# Designing a nanobody against the UPF0235 protein IPK66_06805

The target was IPK66_06805, a small UPF0235 family protein from Rhodospirillales. The site comprised one face of a helix near its C-terminus, an N-terminal strand and neighboring loops.

Target sequence: MPFTLAADGVRVYLRVTPRARRAGIDGLKDDPDGVRFKVAVTAAAEDGKANAAVLALLAREWHLAKSDLAIIAGAGSRNKTIRIAGEGPDVLAALIHWSTARGLLGGLQDKRDG

Starting nanobody: QVQLVESGGGLVQAGGSLRLSCAASGSIFSIILAGWYRQAPGKQREVVATSISEDYTWYADSVKGRFTISRDNDKNTVDLQMNNLKPEDTADYYCRAYVVTRRNSLIDYWGQGTQVTVSS

Co-folded model of the target and the binder:
Amino acid sequence: MPFTLAADGVRVYLRVTPRARRAGIDGLKDDPDGVRFKVAVTAAAEDGKANAAVLALLAREWHLAKSDLAIIAGAGSRNKTIRIAGEGPDVLAALIHWSTARGLLGGLQDKRDG
Amino acid sequence: QVQLVESGGGLVQAGGSLRLSCAASGSIFSIILAGWYRQAPGKQREVVATSISEDYTWYADSVKGRFTISRDNDKNTVDLQMNNLKPEDTADYYCRAYVVTRRNSLIDYWGQGTQVTVSS
């Protein structure tokens, strides 16, 4: 999964494509180190512009306050780690629900859990 | 429409073990996440362990290597095996489950709690 629990909320792992034709969360990328959300932004690769566009996109897509989001690793890299502050299990359940509804994870039916 | 009932709490000496069980009943369509929380007297409730799927579990640093969360899909249970218990593990323990309904709504449920007391 492209996200994990942490004591202060949730960590989300991204692979960012700057200067894309349109912005969006376009699927998953399977890296040797783990799974990442594929995120496209139209902003240039400059750290400040692409980074701000990424946070704005995630806040909009996940209905989160921007102040709860921070880049905690990879600010100058296409591989970024985002912290979402909050009650970790609440945030994680919402992200699993969001991801499953969009076909990014397995179905909501109990294939593995029940 | 879902009820969670915890069992297995009690009094145990330090170094001992307990197994907590959370039984889910009612109209269960899909449980996407379940876990255990605890609240010690005078402290905020904290997450102890979370089962995201059979392949993905999370533990608070204070319990890693001592506690194991598991699900049983046939029994609709979420269990917490607690080993090498310490006095600081003394708390009320609560089960929580996040359920997706047939209408695609995300709803969470809490159990009523079970007391764990670890004496030194």

All structures and binding effects here are predictions and may be mistaken. Numbering is sequential along each chain, not an antibody scheme, and every substitution was in the binder.

## Round 1: Ser53Asn + Trp58Arg

In CDR2, Ser53 grazed target Asp113, while Trp58 lay against target Leu5 and hydrogen-bonded to its backbone. The pair scored far below the starting design and gave no reliable pose. Losing tryptophan's grip on the strand was a plausible cause, though neither change was isolated.

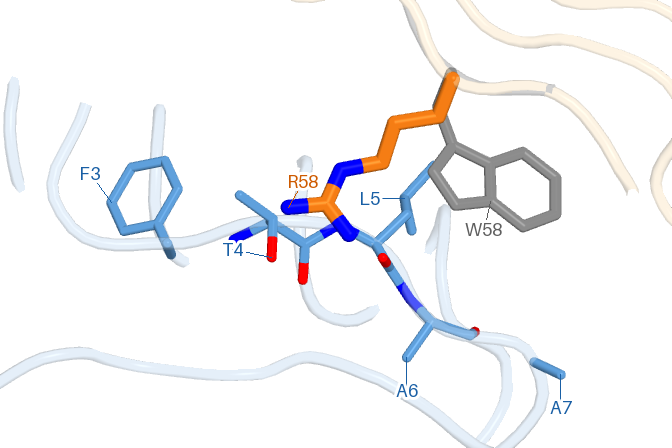
Trp58Arg overlaid on the earlier pose near target Leu5, with the old side chain gray, the new one orange and target residues blue. In every panel, a dashed line is a polar contact in that particular model; the description keeps to bonds found in a majority of the models.

## Round 2: Leu106Asp

CDR3's Leu106 rested on Ala93 and His97 of the target helix. Computed binding went down sharply, and the complex could not be modelled with confidence. Aspartate probably paid heavily for shedding water at this largely nonpolar patch.

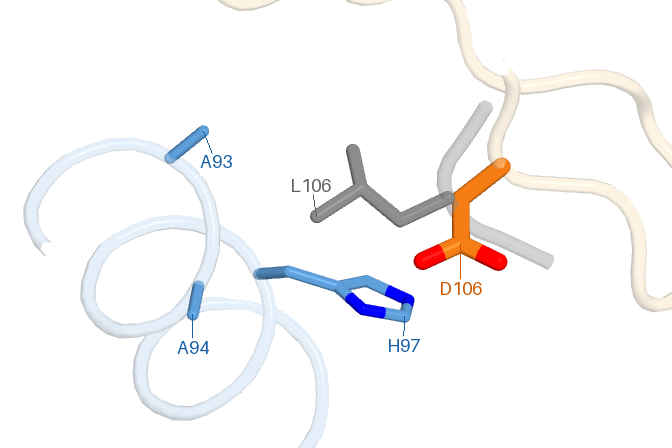
Leu106Asp superimposed on the earlier pose beside target Ala93, Ala94 and His97.

## Round 3: Val100Ile + Leu106Arg

Both CDR3 residues touched target His97, with Leu106 also reaching Ala93. The calculation strongly disfavored the pair, leaving its placement uncertain. Together with round 2, this suggested that binder position 106 disliked either charge, although the isoleucine could have contributed.

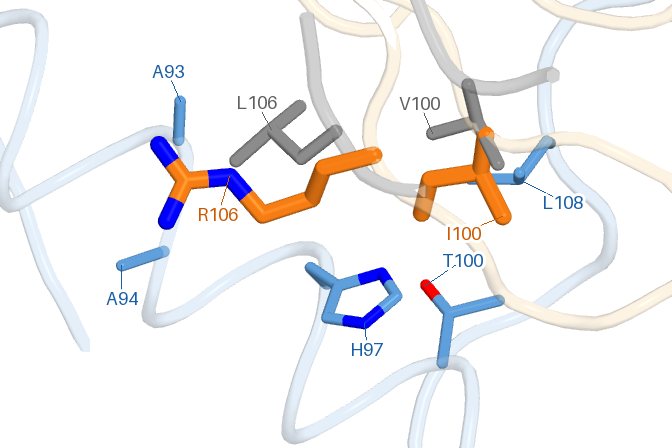
Leu106Arg and Val100Ile near target Ala93, His97 and Leu108.

## Round 4: Ser53Phe + Arg96Glu

Ser53 had only its glancing contact with target Asp113, whereas CDR3's Arg96 formed a salt bridge with target Asp90. The combination was predicted to be very damaging, and no dependable pose emerged. The charge reversal likely set two carboxylates against each other, obscuring whatever the phenylalanine did.

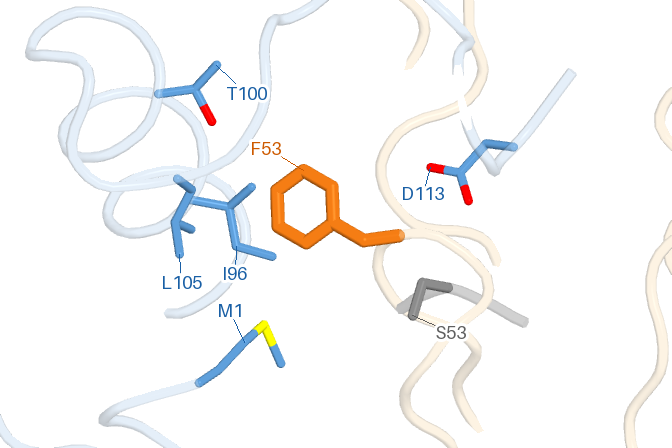
Ser53Phe laid onto the earlier pose among target Met1, Ile96, Thr100 and Leu105.

## Round 5: Leu33Pro

Leu33 in CDR1 sat against target Pro89, Leu92 and Ala93. Proline scored far below the starting design, with no convincing docked arrangement. Its short ring and missing backbone NH may have both emptied the helix contact and distorted the binder locally.

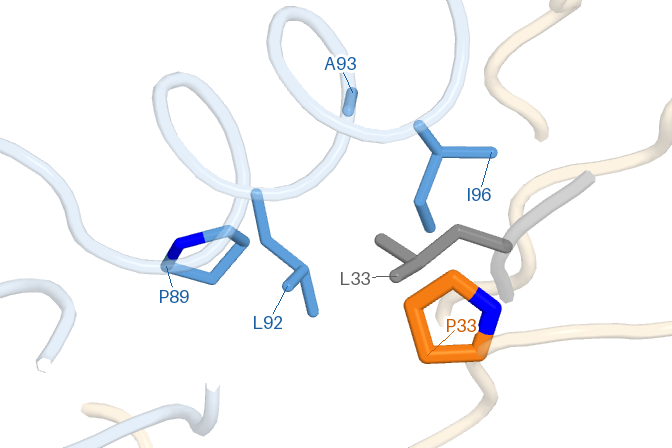
Leu33Pro facing target Pro89, Leu92 and Ala93.

## Round 6: Ser53Tyr

Ser53, still only brushing target Asp113, was now changed alone. The substitution was computed to be favorable and became the running best.

Tyr53 nestled among target Met1, Ile96, Thr100, Leu105 and Leu108 and hydrogen-bonded to the backbone of target Gly106. It apparently filled a hydrophobic hollow that serine was too small to occupy, outweighing the lost contact between framework Val47 and target Pro89. Tyrosine suits such places because it combines a broad nonpolar ring with a polar tip.

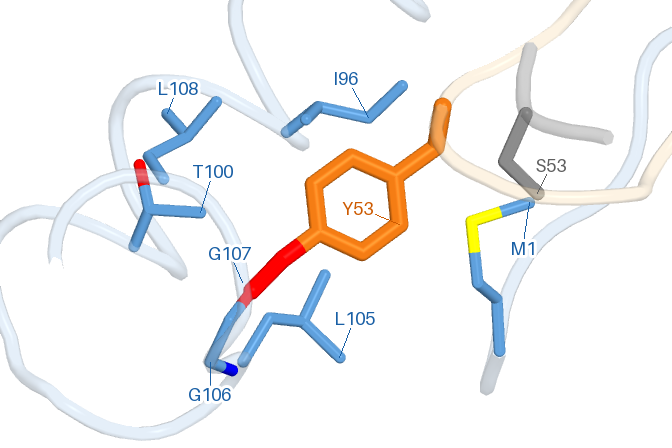
Ser53Tyr with target Met1, Ile96, Leu105, Gly106 and Leu108.

## Round 7: Phe29Tyr + Asn104Asp

CDR1's Phe29 skimmed target Leu108, and CDR3's Asn104 hydrogen-bonded to target His97 through both backbone and side chain. Computed binding fell far below the running best. With no trustworthy pose, the contacts could not explain why such conservative changes cost so much.

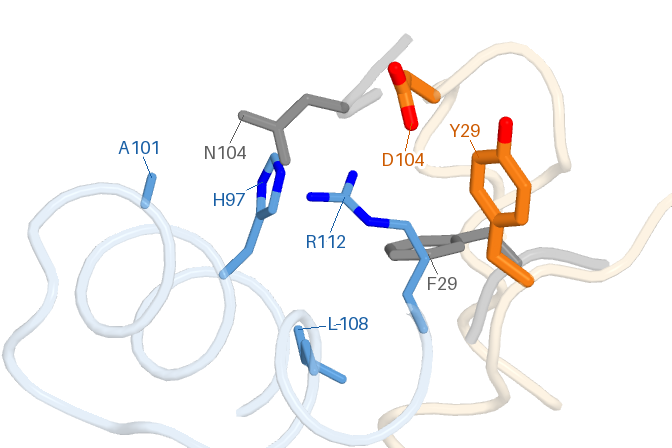
Phe29Tyr and Asn104Asp overlaid on the earlier pose near target His97, Leu108 and Arg112.

## Round 8: Ile32Leu

Ile32 in CDR1 contacted target Ala93, Ile96, His97 and Leu108. Leucine scored about level with the running best and was not kept.

It retained only target Ile96 and His97. Binder Val47 regained target Pro89, while binder Thr50 left target Leu5. A similarly sized hydrophobic residue seemed sufficient here.

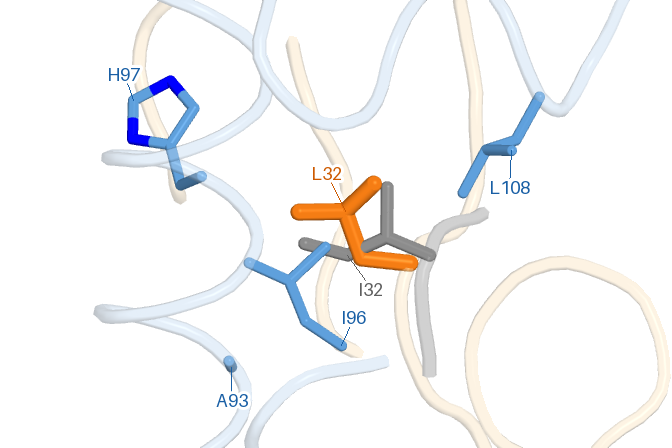
Ile32Leu beside target Ala93, Ile96, His97 and Leu108.

## Round 9: Ile28Thr + Tyr98Phe

CDR1's Ile28 had no consistent target contact. CDR3's Tyr98 lay on target Pro89, Asp90 and Ala93, hydrogen-bonding to Asp90's backbone and side chain. The pair was favored by the calculation and carried forward.

Phe98 kept the packing without those hydrogen bonds, and Thr28 met target Arg112. Binder Ser30 gained hydrogen bonds to the backbones of target Gln109 and Asp110, and binder Leu106 reached target Ala94, although binder Arg96 lost a salt bridge to target Glu87. Closer engagement of the target's C-terminal tail may have helped, but neither substitution could be credited alone.

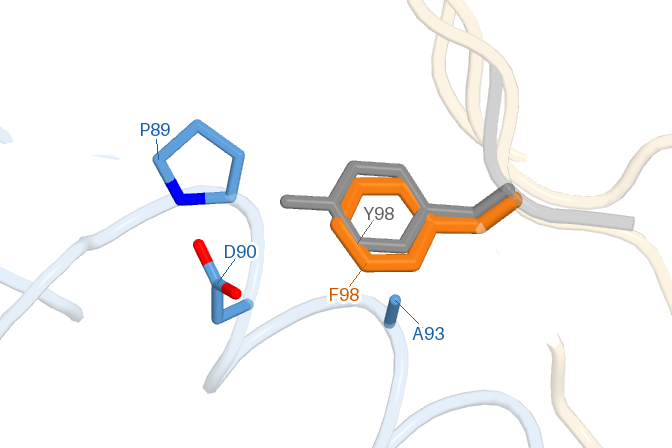
Tyr98Phe against target Pro89, Asp90 and Ala93.

## Round 10: Phe29Tyr

Phe29 now shared a backbone-to-backbone hydrogen bond with target Lys111. Tyrosine was predicted to be tolerated, without a gain, so phenylalanine stayed.

Tyr29 merely brushed target Arg112. Hydrogen bonds to target Met1, Asp110 and Lys111 disappeared, perhaps offset by framework Tyr37 and Val47 settling onto target Pro89.

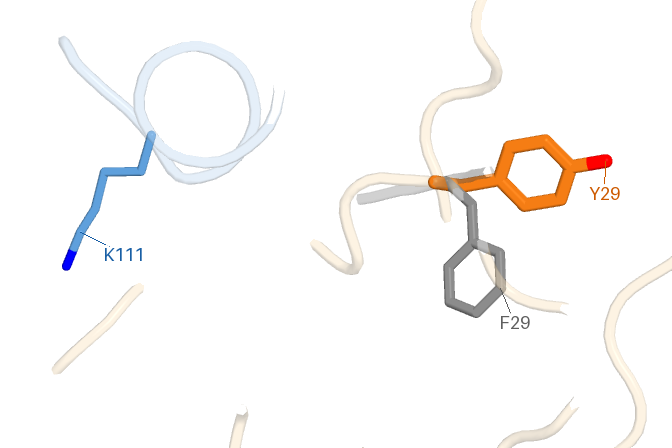
Phe29Tyr near target Lys111.

## Round 11: Trp58Phe

Trp58 still covered target Leu5 and hydrogen-bonded to its backbone. Phenylalanine was computed to be highly unfavorable.

The smaller ring touched target Leu5 and Ala6 but had no donor to replace the indole NH. Losing that bond, or tryptophan's broader surface, probably mattered in this design.

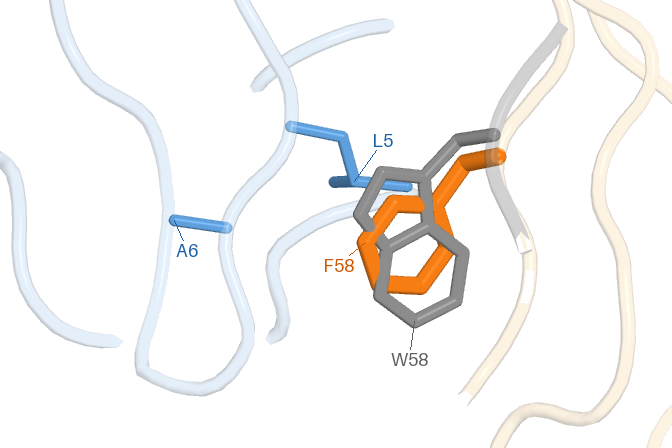
Trp58Phe alongside target Leu5 and Ala6.

## Round 12: Arg102Tyr + Asn104Arg

In CDR3, Arg102 had no stable partner, while Asn104 held target His97 through backbone and side chain. The variant scored below the running best.

Tyr102 found no partner either, and Arg104 kept only the backbone bond. The missing side-chain hydrogen bond was a reasonable explanation, though an effect from position 102 remained possible.

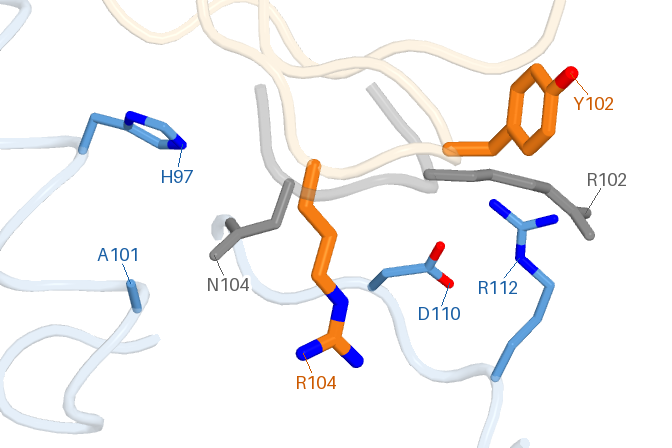
Asn104Arg and Arg102Tyr with target His97, Asp110 and Arg112.

## Round 13: Trp58Tyr + Asn104Asp

This round replaced Trp58, hydrogen-bonded to the backbone of target Leu5, and Asn104, bonded to target His97. Computed binding dropped steeply.

Asp104 preserved the His97 bonds, but Tyr58 lay on target Leu5 and Ala6 without bonding to the strand. Binder Tyr53 also lost target Thr100, and binder Tyr56 lost its hydrogen bond to target Met1. The pattern suggested a loosened CDR2, without proving which substitution caused it.

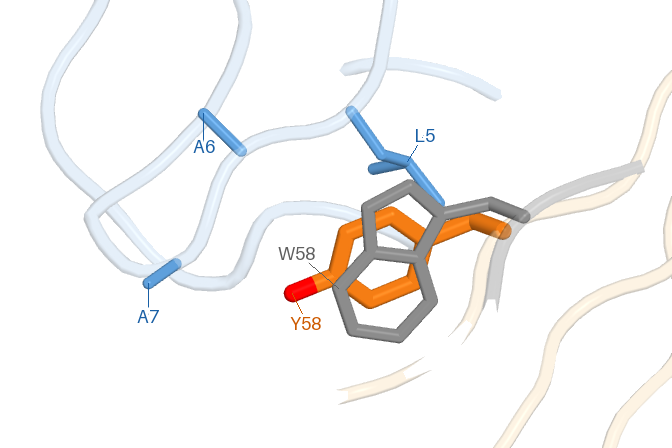
Trp58Tyr beside target Leu5, Ala6 and Ala7.

## Round 14: Phe29Tyr + Tyr56Asn

Phe29 bonded through its backbone to target Lys111, while CDR2's Tyr56 leaned on target Met1 and hydrogen-bonded to its backbone. The pair was strongly disfavored by the calculation and could not be placed reliably. Because Phe29Tyr alone had been neutral on this same design, removing the ring at position 56 was the likelier cause.

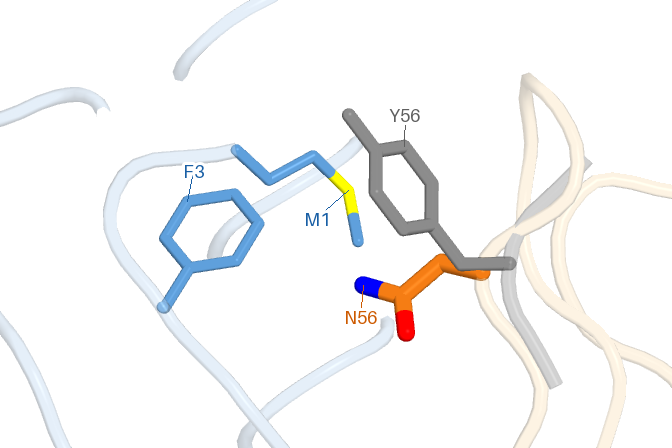
Tyr56Asn superimposed on the earlier pose near target Met1 and Phe3.

## Round 15: Thr28Tyr + Leu33Met

Thr28 touched target Arg112, and Leu33 covered target Pro89, Leu92 and Ala93. The combination was predicted to be advantageous and became the running best.

Tyr28 lay against target Lys111, while Met33 kept leucine's partners. Framework Tyr37 and Val47 closed onto target Pro89, and binder Arg102 gained a salt bridge with target Asp110. Binder Ser30 gave up its tail hydrogen bonds, and binder Thr50 left target Leu5. Flexible methionine may have eased the fit on the helix as tyrosine covered lysine's aliphatic stem, but their contributions were not separated.

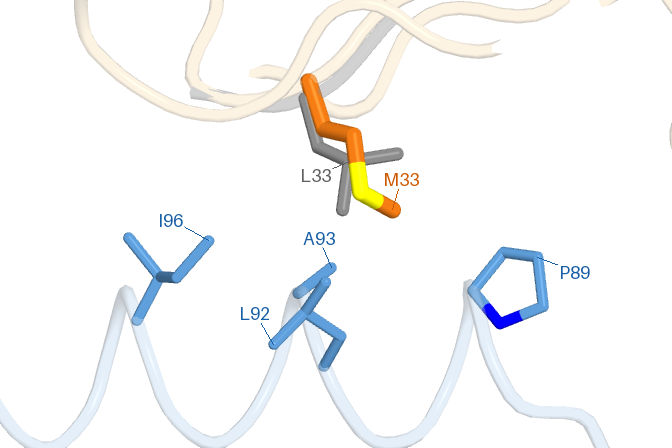
Leu33Met against target Pro89, Leu92, Ala93 and Ile96.

## Round 16: Ile52Met + Arg102Glu

CDR2's Ile52 touched target Met1 and Leu92. Arg102 paired with target Asp110, though it also sat near the like-charged target Arg112. The variant scored far below the running best.

The pose shifted, Met52 traded target Met1 for Ile96, and Glu102 made no lasting contact. Binder Tyr53 lost target Leu108, and binder Tyr56 lost its bond to target Met1. Disturbed CDR2 packing and the broken salt bridge could both have contributed.

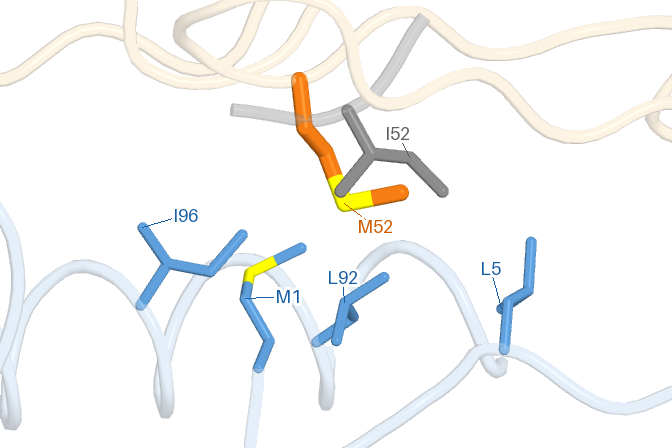
Ile52Met among target Met1, Leu5, Leu92 and Ile96.

## Round 17: Trp58Tyr + Asn104Asp

The pair from round 13 returned on the newer running best, where Trp58 touched target Leu5 without a hydrogen bond and Asn104 still bonded to target His97. Computed binding was essentially unchanged, and the pair was not kept.

Tyr58 contacted target Leu5 and Ala6, and Asp104 maintained the His97 bonds. Replacing tryptophan presumably cost less once it had no strand hydrogen bond to lose.

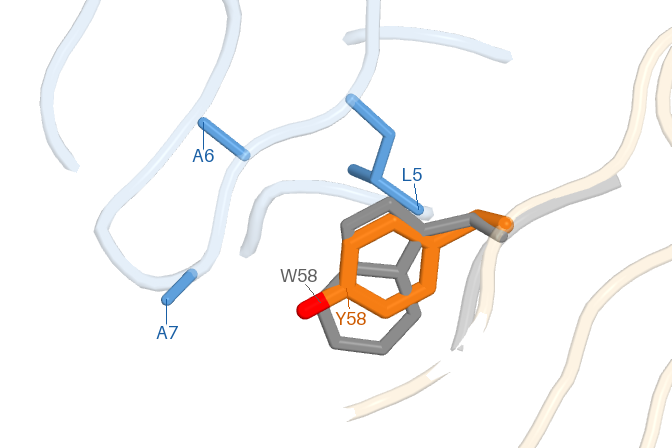
Trp58Tyr next to target Leu5, Ala6 and Ala7.

## Round 18: Val100Gln

Binder Val100 rested against target His97. Glutamine was predicted to be severely damaging, with no well-defined pose. A longer, polar side chain was probably a poor match for this compact contact.

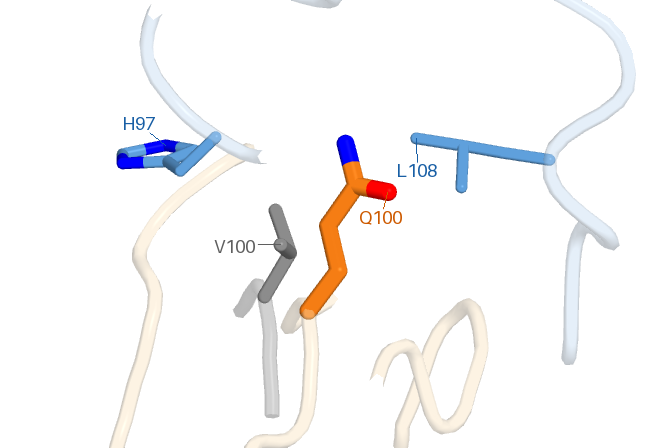
Val100Gln laid onto the earlier pose near target His97 and Leu108.

## Round 19: Val100Ile + Ser105Arg

In CDR3, Val100 pressed on target His97, which Ser105 only grazed. The pair scored on a par with the running best and was not adopted.

Ile100 kept target His97 and added Leu108, while Arg105 remained peripheral. Position 100 thus seemed to accept a slightly larger hydrophobic residue, which pointed further toward Leu106Arg as the problem in round 3.

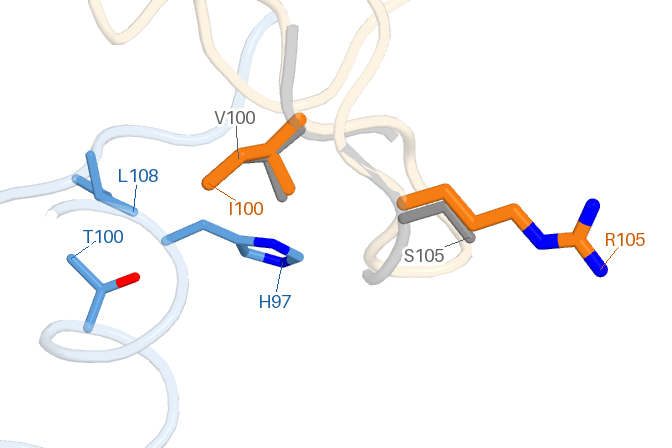
Val100Ile and Ser105Arg near target His97, Thr100 and Leu108.

## The final design and what the predictions favor

The overall best came from round 15 and scored far above the start. Relative to that start, it carried Ile28Tyr + Leu33Met + Ser53Tyr + Tyr98Phe.

Final sequence: QVQLVESGGGLVQAGGSLRLSCAASGSYFSIIMAGWYRQAPGKQREVVATSIYEDYTWYADSVKGRFTISRDNDKNTVDLQMNNLKPEDTADYYCRAFVVTRRNSLIDYWGQGTQVTVSS

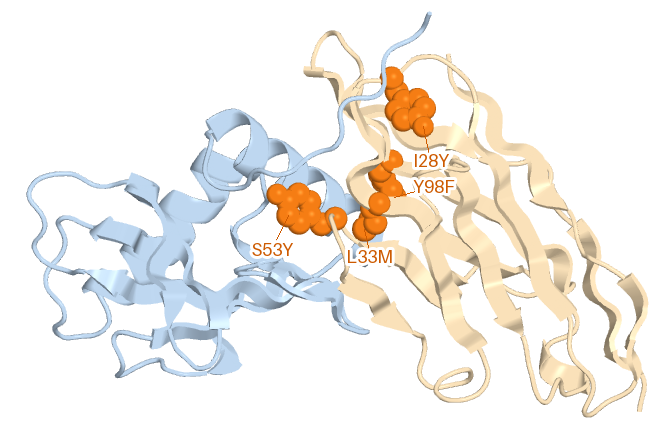
The final complex, with the target pale blue, the binder pale orange and side chains differing from the start as orange spheres.

The predictions favored nonpolar coverage of the target helix: isoleucine or leucine at binder position 32, methionine or leucine at 33, an aromatic ring at 98, valine or isoleucine at 100, and leucine at 106. Around that core, the preferred design paired binder Arg96 with target Asp90, binder Arg102 with target Asp110, and a short hydrogen-bonding side chain at binder position 104 with target His97.

In CDR2, the calculation favored Tyr53 in the hollow between the target's helix, tail and N-terminus, the only gain traced to a single substitution. Binder Ile52 and Tyr56 covered target Met1, and tryptophan was the safest choice at 58, especially when it bonded to the target strand. Aromatic residues at binder positions 28 and 29 met the tail.

The predictions argued against proline at binder position 33, glutamine at 100 and charge at 106. Less directly, paired substitutions warned against reversing the charge at 96 or 102 and removing the ring at 56 or 58.